# Tuning an antibody Fv against the acetolactate synthase 2 small subunit

A lysine on a beta strand marks this site on the acetolactate synthase 2 small subunit, offering a binder a charged tip, a long nonpolar stem and an accessible backbone. Neighboring strands, a helix and a loop complete the surface.

Target sequence: MKTKQYNFMIKAYYRLGVLERMLRVIRHRGGYIHQMQMAESGAETLELSLTLSTERPPELLQAQLNKLVDVITTEIAPK

Starting Fv: VH: EVQLVESGPGLVKPSETLSLTCTVSRFSIRYQALTWIRQPPGKGLEWIGGINSNGNIYYSSWAKSRVTISVDTSKNQFSLKLSSVTAADTAVYYCARISFFVFLSSDPLDLWGQGTLVTVSS VL: DIQMTQSPSSLSASVGDRVTITCQSIKSSERVFLGWYQQKPGKAPKLLIYEASNLQSGVPSRFSGSGSGTDFTLTISSLQPEDFATYYCAGIIYKRLLVTFGQGTKVEIK

Predicted structure:
């Protein structure tokens, strides 16, 4: 059975531990990461791009990521 | 090319409701941040409100009492209703997509429709 | 809502002049990110500068932005004929998608 893949884009304030907290949410919510890129946006924010698979609706993972205090927004591109 | 196109009546009578629709091509609005902005003739830009990528709707303080923003994801449409209009609501109305991603996205940061003039006149 | 004060409201300048436009953000408990837009008559605004100092792709390098916190500046180092337009700052609180525009600065040919 083939699990559907999604492209997630996350913008967050760049504070210590924010990357680890985002990755922990993805792991706990059943996301499997196939590819990840990070880019720092000046001294204040970061962008995270992930290709991940999940058997659950991606909106649920998006909602959990958006609850993190340092996450500004999470966008999903289909396929 | 990604396009945002505003549509609706160009003339609205005072006290009626102004209704506009933004039709979006080439990407799904389901996960996008979209906003409405207006510009009275000869005047500056005024933010009305918008929807963020997880579906929450936000309004400017002046808009809260008169404006309803909605989406229809099946038609890929983003809509504005402004009630109880007066001549002061005469403006060019724009829909726009705001992207927050600069370094890891190939999409433009900022996309605007061409705008549509709405005149409030009896 | 964010309050944005932009100055001057208009200016006259010659081709080749250095032009400076300022924008002040007043009172916010949340981080305000600042953009600069150019608008020509009959056209939608065009983004020049995002997050105070970053040049949007395709925008000429004579445009620059500076500032942080509450005080921000757009500079055109050598004004060109195509730069006669109205310029707006926009304060953005990303998490709530809250946007406020300054009142605009019309740059006219002398």
């Amino acid at each position: 059975m083939k699990t559907k893949q999604y492209n997630f884009m996350i913008k967050a304030y760049y504070r210590l531990g924010v990357l680890e907290r985002m990755l922990r949410v993805i792991r706990h919510r059943g996301g499997y990461i196939h590819q990840m890129q990070m880019a720092e946006s000046g001294a204040e924010t970061l962008e995270l791009s992930l290709t991940l698979s999940t058997e659950r609706p991606p909106e649920l993972l998006q909602a959990q990521l958006n609850k993190l205090v340092d996450v500004i927004t999470t966008e999903i591109a289909p396929k | 090319e990604v396009q945002l196109v505003e549509s609706g009546p160009g003339l609205v009578k005072p006290s009626e409701t102004l209704s506009l629709t933004c039709t979006v091509s080439r990407f799904s609005i389901r996960y996008q941040a979209l906003t409405w902005i207006r510009q009275p003739p000869g005047k500056g830009l005024e933010w009305i409100g918008g929807i963020n990528s997880n579906g929450n709707i936000y309004y400017s303080s002046w808009a809260k009492s008169r404006v309803t923003i909605s989406v229809d994801t099946s038609k890929n449409q983003f809509s504005l209703k402004l009630s109880s209009v007066t001549a002061a609501d005469t403006a060019v109305y724009y829909c726009a997509r705001i992207s927050f991603f600069v370094f890891l996205s190939s999409d433009p940061l900022d996309l605007w429709g061409q705008g549509t003039l709405v005149t409030v006149s009896s | 809502d964010i309050q944005m004060t932009q100055s001057p409201s208009s200016l006259s300048a010659s081709v080749g002049d250095r032009v400076t436009i300022t924008c002040q953000s007043i009172k916010s408990s949340e981080r305000v990110f600042l953009g600069w837009y150019q608008q020509k008559p009959g056209k939608a605004p065009k983004l020049l500068i995002y997050e105070a100092s970053n040049l949007q792709s395709g925008v000429p390098s004579r445009f620059s932005g500076s500032g942080s916190g509450t005080d921000f500046t757009l500079t055109i180092s050598s004004l060109q004929p195509e730069d006669f337009a109205t310029y707006y700052c926009a304060g953005i609180i990303y998490k709530r998608l809250l946007v406020t525009f300054g009142q605009g600065t019309k740059v006219e040919i002398k």

All structures and binding effects described here are computed predictions, not laboratory measurements. Numbering runs sequentially along each chain, and residues without a heavy-chain or light-chain label belong to the target. Each design is built on and compared with the baseline, the best design so far.

1. Judged against the starting baseline, heavy-chain F101->D confers diminished predicted binding. The phenyl ring lies against target M9, I10, K11, E47, T73 and E75, whereas the aspartate variant cannot be placed reliably. A short acid probably covers this patch poorly and repels its glutamates. The swap is dropped.

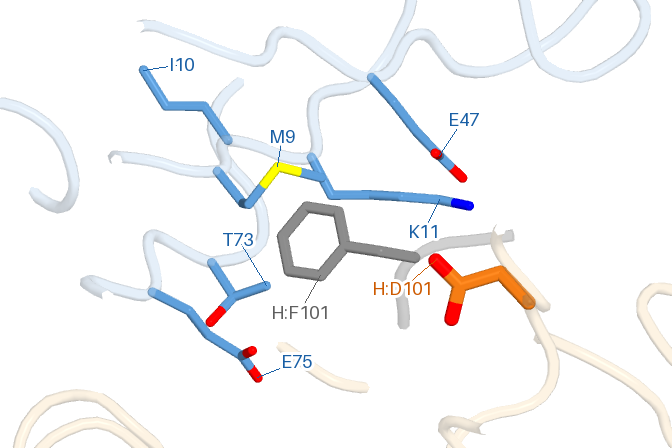
Heavy-chain F101->D is overlaid on the earlier pose, with the old side chain gray, the new one orange and target residues including M9, K11 and E47 blue. These views use one predicted model apiece and draw its polar contacts as dashes; the description keeps to bonds found in a majority of the models.

2. With heavy-chain N54->L and light-chain V99->I, predicted binding stays put. The asparagine only grazes Q62 and N66, while leucine rests against both and A63, without evident benefit. The light-chain position makes no lasting target contact either way. Neither swap is kept.

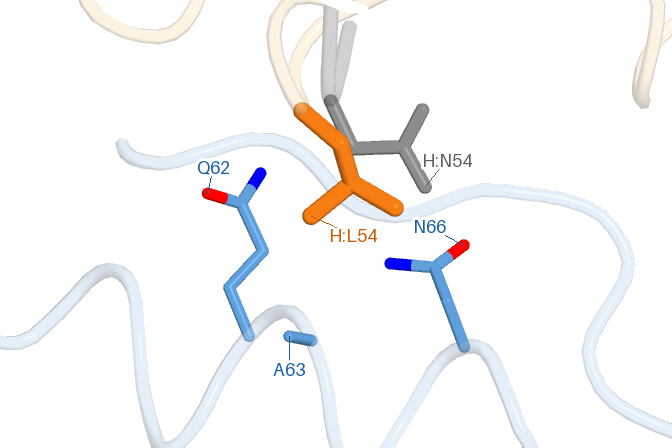
Heavy-chain N54->L is shown with target Q62, A63 and N66.

3. In terms of predicted binding, heavy-chain V102->P with F103->K is an improvement over the baseline. Proline, which lacks an amide hydrogen, trades valine's backbone hydrogen bond to E47 for packing there. Lysine retains phenylalanine's contacts with A39 and E47 and adds S41, while heavy-chain L104 leaves M9. A stiffer loop or a positive charge near E47 may help. Both swaps enter the baseline.

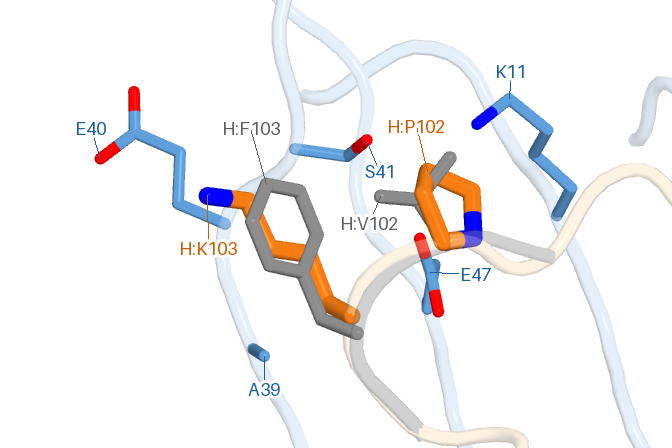
Heavy-chain V102->P and F103->K appear beside target A39, S41 and E47.

4. Under heavy-chain Q32->L and L104->Y, modelled affinity goes down sharply. The glutamine merely brushes E75 and I76, but the original leucine nestles among Q37, M38, A39, E47, L48 and S49. Tyrosine may be too bulky there, though the variant yields no dependable pose to confirm this. Both swaps are discarded.

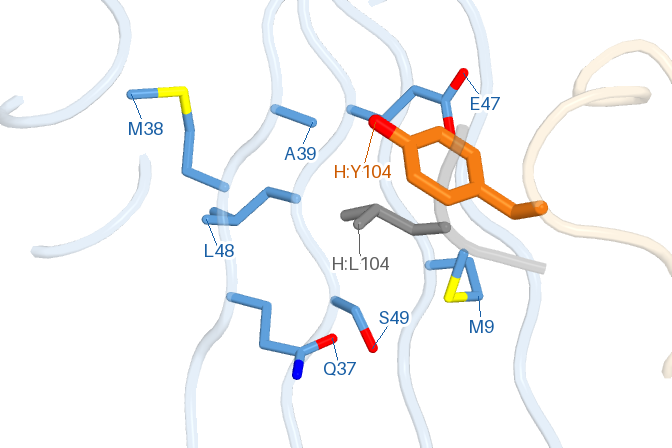
Heavy-chain L104->Y is overlaid on the earlier pose near target Q37, A39, E47 and S49.

5. After heavy-chain S53->P, the Fv is predicted to bind about as before. Serine's hydrogen bonds to T73 and the T74 backbone disappear, while the backbone bond to Q62 and contact with E75 survive. The lost bonds seem to add little net benefit. The baseline keeps serine.

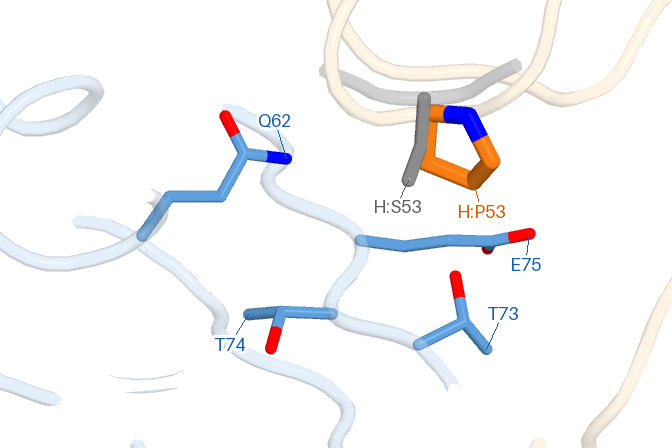
Heavy-chain S53->P is shown with target Q62, T73, T74 and E75.

6. The heavy-chain N54->Q variant's computed affinity stays about level with the baseline. The longer amide turns glancing contact into packing on Q62 and N66 and hydrogen-bonds to N66. Possibly offsetting this, heavy-chain S53 loses its bond to T73 and heavy-chain K103 leaves A39. The swap is not retained.

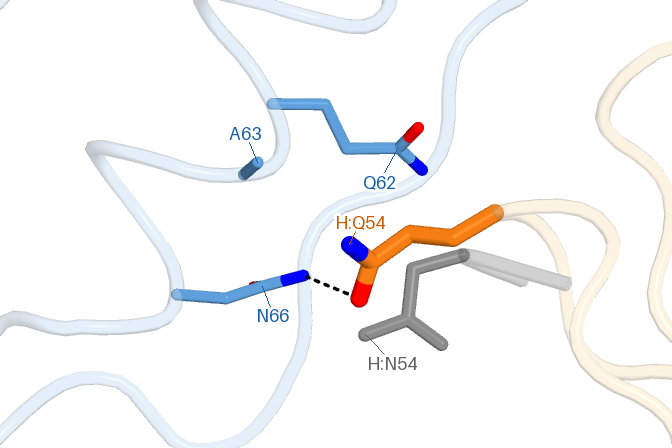
Heavy-chain N54->Q appears beside target Q62, A63 and N66.

7. Judged against the baseline, heavy-chain F100->P with light-chain R31->Y confers improved predicted binding. Proline preserves the backbone hydrogen bond to K11 and packs there instead of on T73. Tyrosine keeps arginine's contact with Y13, adds a backbone bond to it and reaches T45 and I72. Elsewhere, heavy-chain bonds to Q62 and N66 form as some packing is lost. Loop rigidity or broader coverage could explain the gain, and both swaps are carried forward.

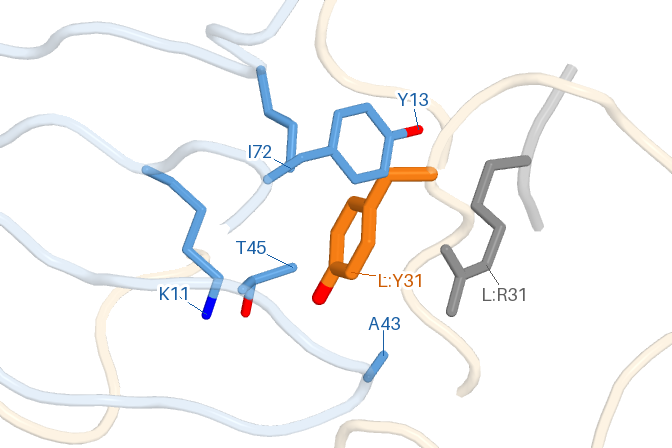
Light-chain R31->Y is shown with target K11, Y13, T45 and I72.

8. With heavy-chain Y31->V and light-chain Y94->L, modelled binding stays put. Valine holds Q62 and I76 but gives up P58, E59 and a backbone bond to Q62, while leucine lets go of T73. Both rings appear dispensable in this setting, but the baseline is unchanged.

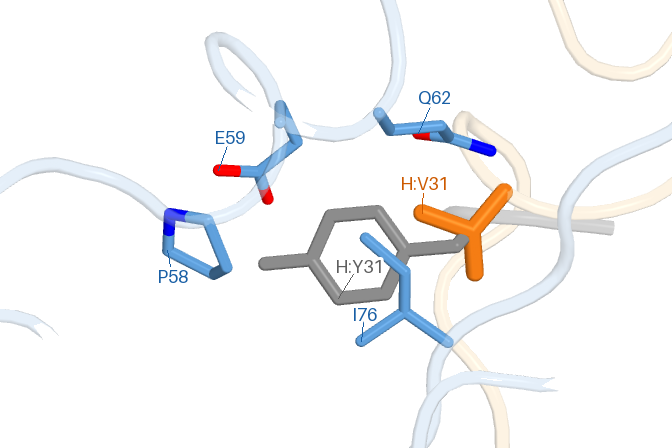
Heavy-chain Y31->V appears beside target P58, E59, Q62 and I76.

9. In terms of computed binding, heavy-chain Q32->R is a step forward. Glutamine's hydrogen bond to the I76 backbone gives way to arginine lying against E75. Heavy-chain A33 gains a backbone bond to E75, while heavy-chain Y31 loses one to Q62. Positive charge plausibly suits this acidic spot, even though the new arginine forms no salt bridge. The swap joins the baseline.

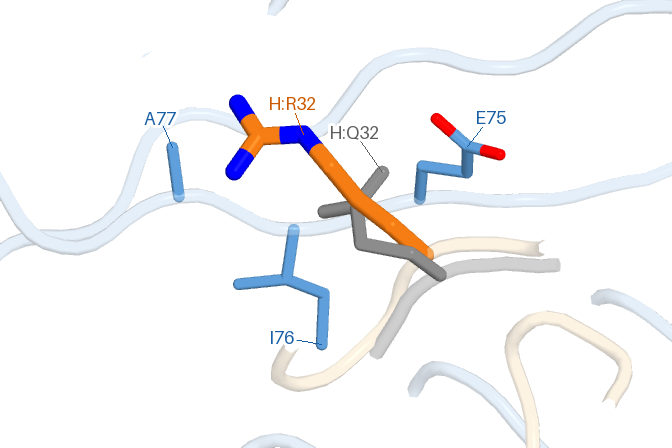
Heavy-chain Q32->R is shown with target E75, I76 and A77.

10. Under heavy-chain R30->K and light-chain Y31->R, predicted affinity holds steady. The heavy-chain position only skims the target either way. The restored light-chain arginine touches Y13 and A43 but lacks tyrosine's backbone bond and its reach to K11, T45 and I72. This hints that the tyrosine is not essential to design 7's gain. Neither swap is kept.

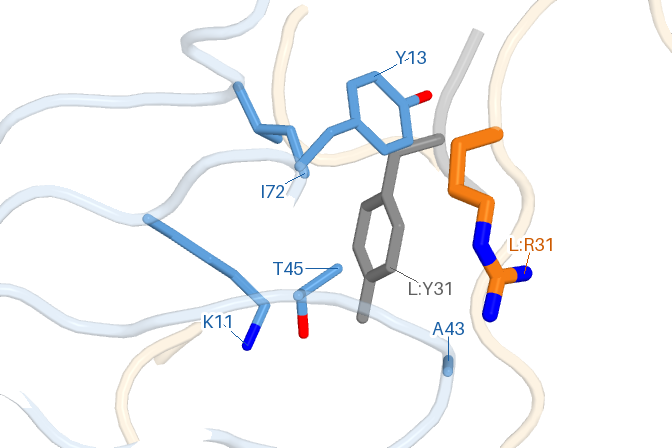
Light-chain Y31->R appears beside target Y13, A43, T45 and I72.

11. After heavy-chain F101->H and S105->R, the Fv is expected to bind much more loosely. Histidine retains M9, K11 and E47 but loses I10 and E75, and arginine lacks even serine's faint contacts. The pose shifts, separating heavy-chain R32 and A33 from E75. A smaller, more polar ring may fit poorly, though the arginine could also contribute. Both are dropped.

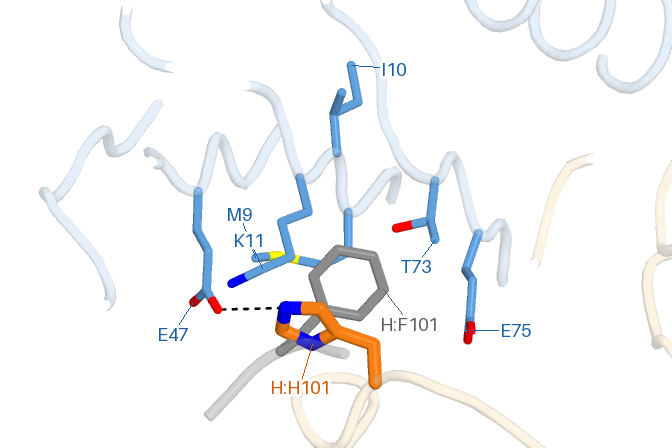
Heavy-chain F101->H is shown with target M9, I10, K11, E47 and E75.

12. With heavy-chain P100->N and F101->K, computed affinity sinks far below the baseline. Asparagine loses proline's backbone bond to K11. Lysine hydrogen-bonds to T73 and forms a salt bridge with E75, but abandons M9, I10, K11 and E47. The new charge pair apparently cannot repay these losses, and the baseline stands.

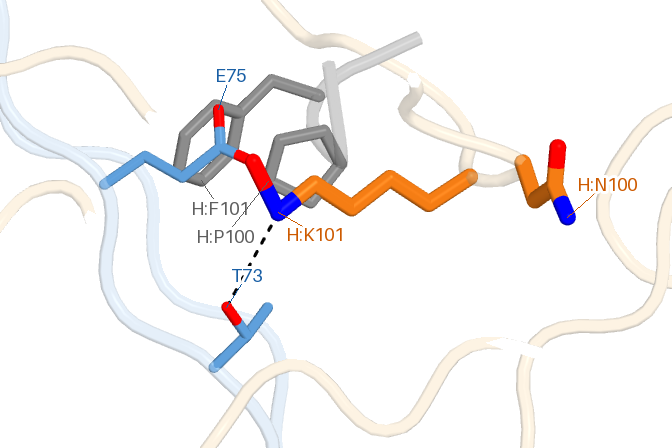
Heavy-chain P100->N and F101->K appear near target T73 and E75, with the old binder overlaid on the new pose.

13. Judged against the baseline, heavy-chain Y31->L with F101->R confers greatly diminished predicted binding. In a shifted pose, leucine touches E59 without tyrosine's hydrogen bond and misses Q62 and I76. Arginine pairs with E47 but leaves M9 and I10 and brings its charge close to K11. A patch bearing both charges probably prefers a neutral ring. Both swaps are rejected.

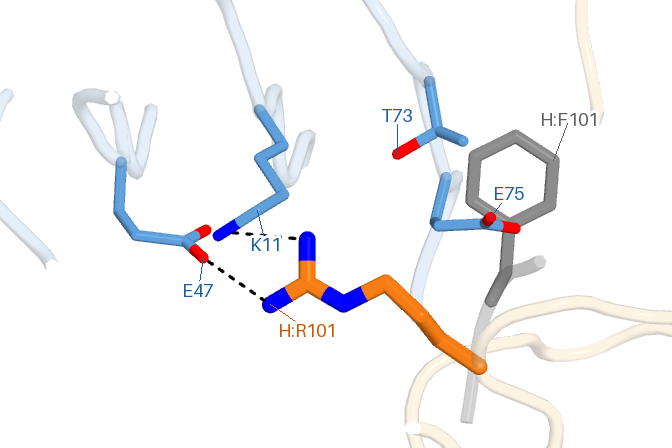
Heavy-chain F101->R appears near target K11, E47 and E75, with the old binder overlaid on the new pose.

14. With heavy-chain P100->L and light-chain K95->L, predicted binding goes down. The heavy-chain leucine reproduces proline's contacts, but the light-chain leucine cannot replace lysine's hydrogen bond to the V71 backbone. Heavy-chain R32 and A33 also lose E75. The missing contacts or a looser loop could be responsible, and neither swap is kept.

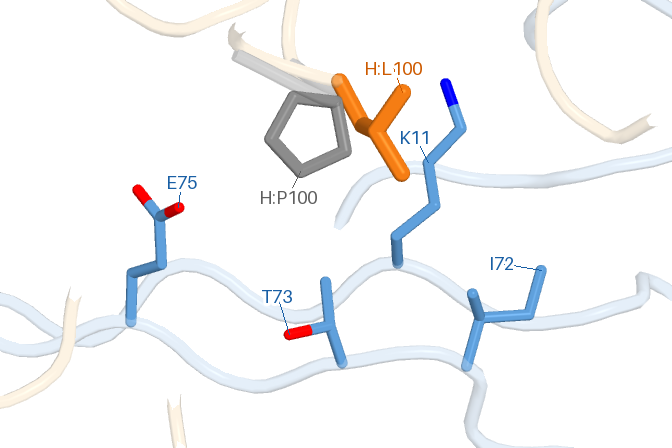
Heavy-chain P100->L is shown with target K11, I72, T73 and E75.

15. In terms of modelled binding, heavy-chain L109->Q is a step backward. Neither residue engages the target consistently, so the contacts do not explain the result. Leucine may support the heavy-chain CDR3 loop from within, and it stays.

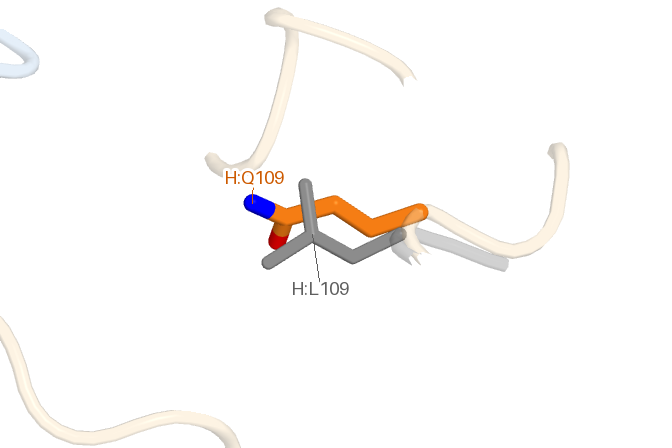
Heavy-chain L109->Q is shown with no target residue near enough to draw.

16. Under heavy-chain S53->Q and F101->D, predicted affinity falls steeply. Glutamine keeps serine's bond to the T74 backbone but not those to Q62 and T73. Aspartate forfeits the ring's packing and sits near the like-charged E47, consistent with design 1. The pose moves, and heavy-chain R97 loses its salt bridge with E75. Both swaps are discarded.

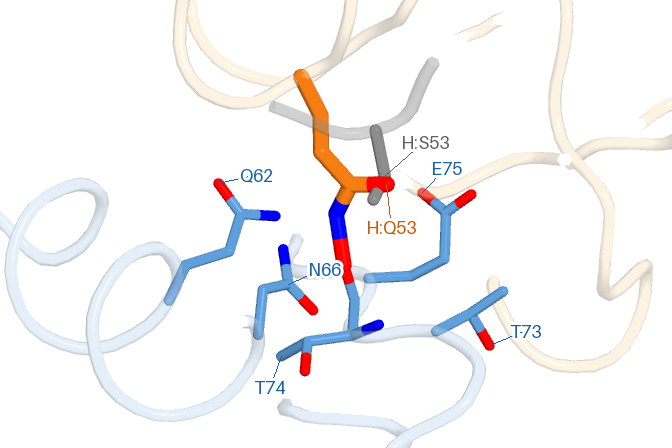
Heavy-chain S53->Q appears beside target Q62, T73 and T74.

17. After heavy-chain Y31->V and L104->V, the Fv is expected to bind far more loosely. The first swap loses E59, and the second loses M38 and A39 while retaining Q37, E47 and S49. Design 8 tolerates the first, so suspicion falls on shortening the leucine, although the baseline has since changed. Neither is carried forward.

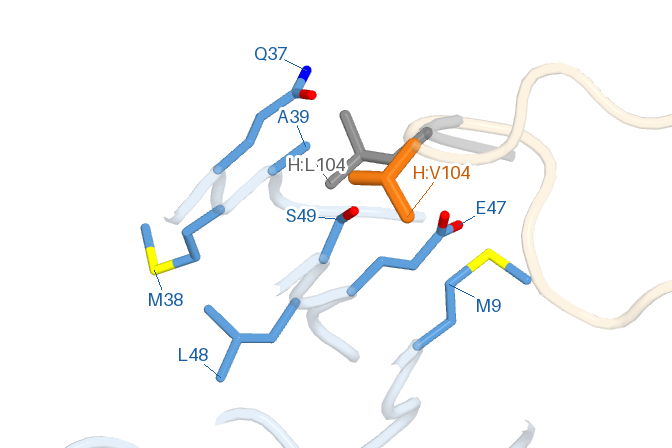
Heavy-chain L104->V is shown with target Q37, M38, A39, E47 and S49.

18. With heavy-chain R97->T and light-chain Y31->H, computed affinity sinks far below the baseline. Threonine loses the salt bridge with E75, and heavy-chain R32 and A33 also disengage from it. Histidine hydrogen-bonds to Y13 but misses K11, T45 and I72. Since design 10 tolerates losing this tyrosine, disruption around E75 is the likelier cause. Both swaps are dropped.

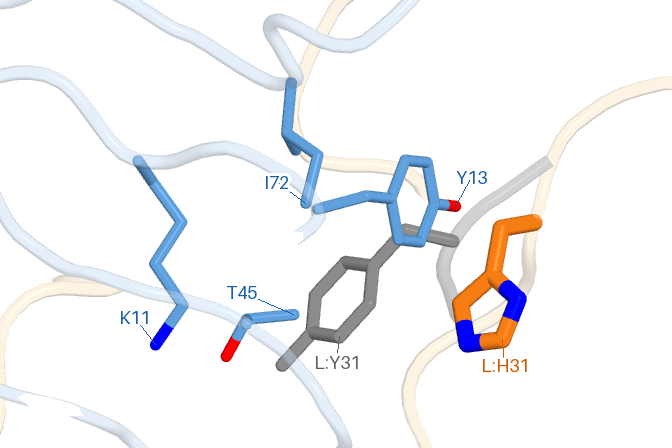
Light-chain Y31->H appears beside target K11, Y13, T45 and I72.

The best overall is design 9, predicted to bind far better than the start, with a confidently modelled interface. It carries heavy-chain Q32->R, F100->P, V102->P and F103->K, plus light-chain R31->Y.

Final Fv: VH: EVQLVESGPGLVKPSETLSLTCTVSRFSIRYRALTWIRQPPGKGLEWIGGINSNGNIYYSSWAKSRVTISVDTSKNQFSLKLSSVTAADTAVYYCARISPFPKLSSDPLDLWGQGTLVTVSS VL: DIQMTQSPSSLSASVGDRVTITCQSIKSSEYVFLGWYQQKPGKAPKLLIYEASNLQSGVPSRFSGSGSGTDFTLTISSLQPEDFATYYCAGIIYKRLLVTFGQGTKVEIK

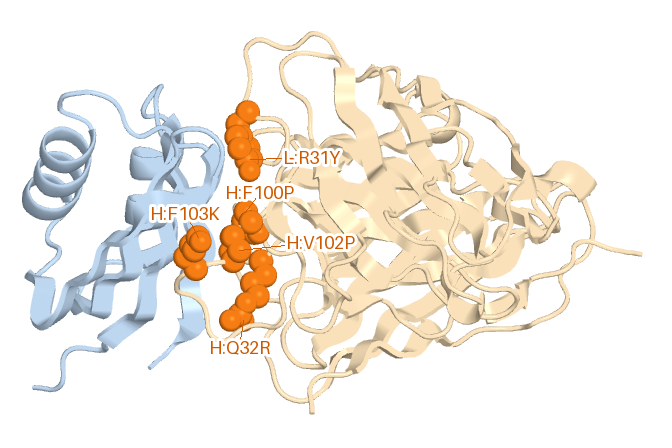
The final complex shows the target in pale blue, the binder in pale orange and side chains changed from the start as orange spheres.

Against this target, the predictions favor a heavy-chain CDR3 that bonds through its backbone to K11 and E47 and covers the strands with nonpolar side chains. That means a neutral aromatic ring at heavy-chain 101, over M9, I10 and K11, and a leucine-sized group at heavy-chain 104, reaching M38 and A39. They also favor positive charge around E75, supplied by heavy-chain R32 and R97. Heavy-chain P102 with K103, and heavy-chain P100 with light-chain Y31, are supported as pairs.

Extra contact with the helix from heavy-chain 54 brings no predicted gain. The swaps to avoid are charged or polar residues at heavy-chain 101, a polar replacement for heavy-chain L109 and, on the evidence of paired swaps, resizing heavy-chain L104 or removing the salt bridge to E75.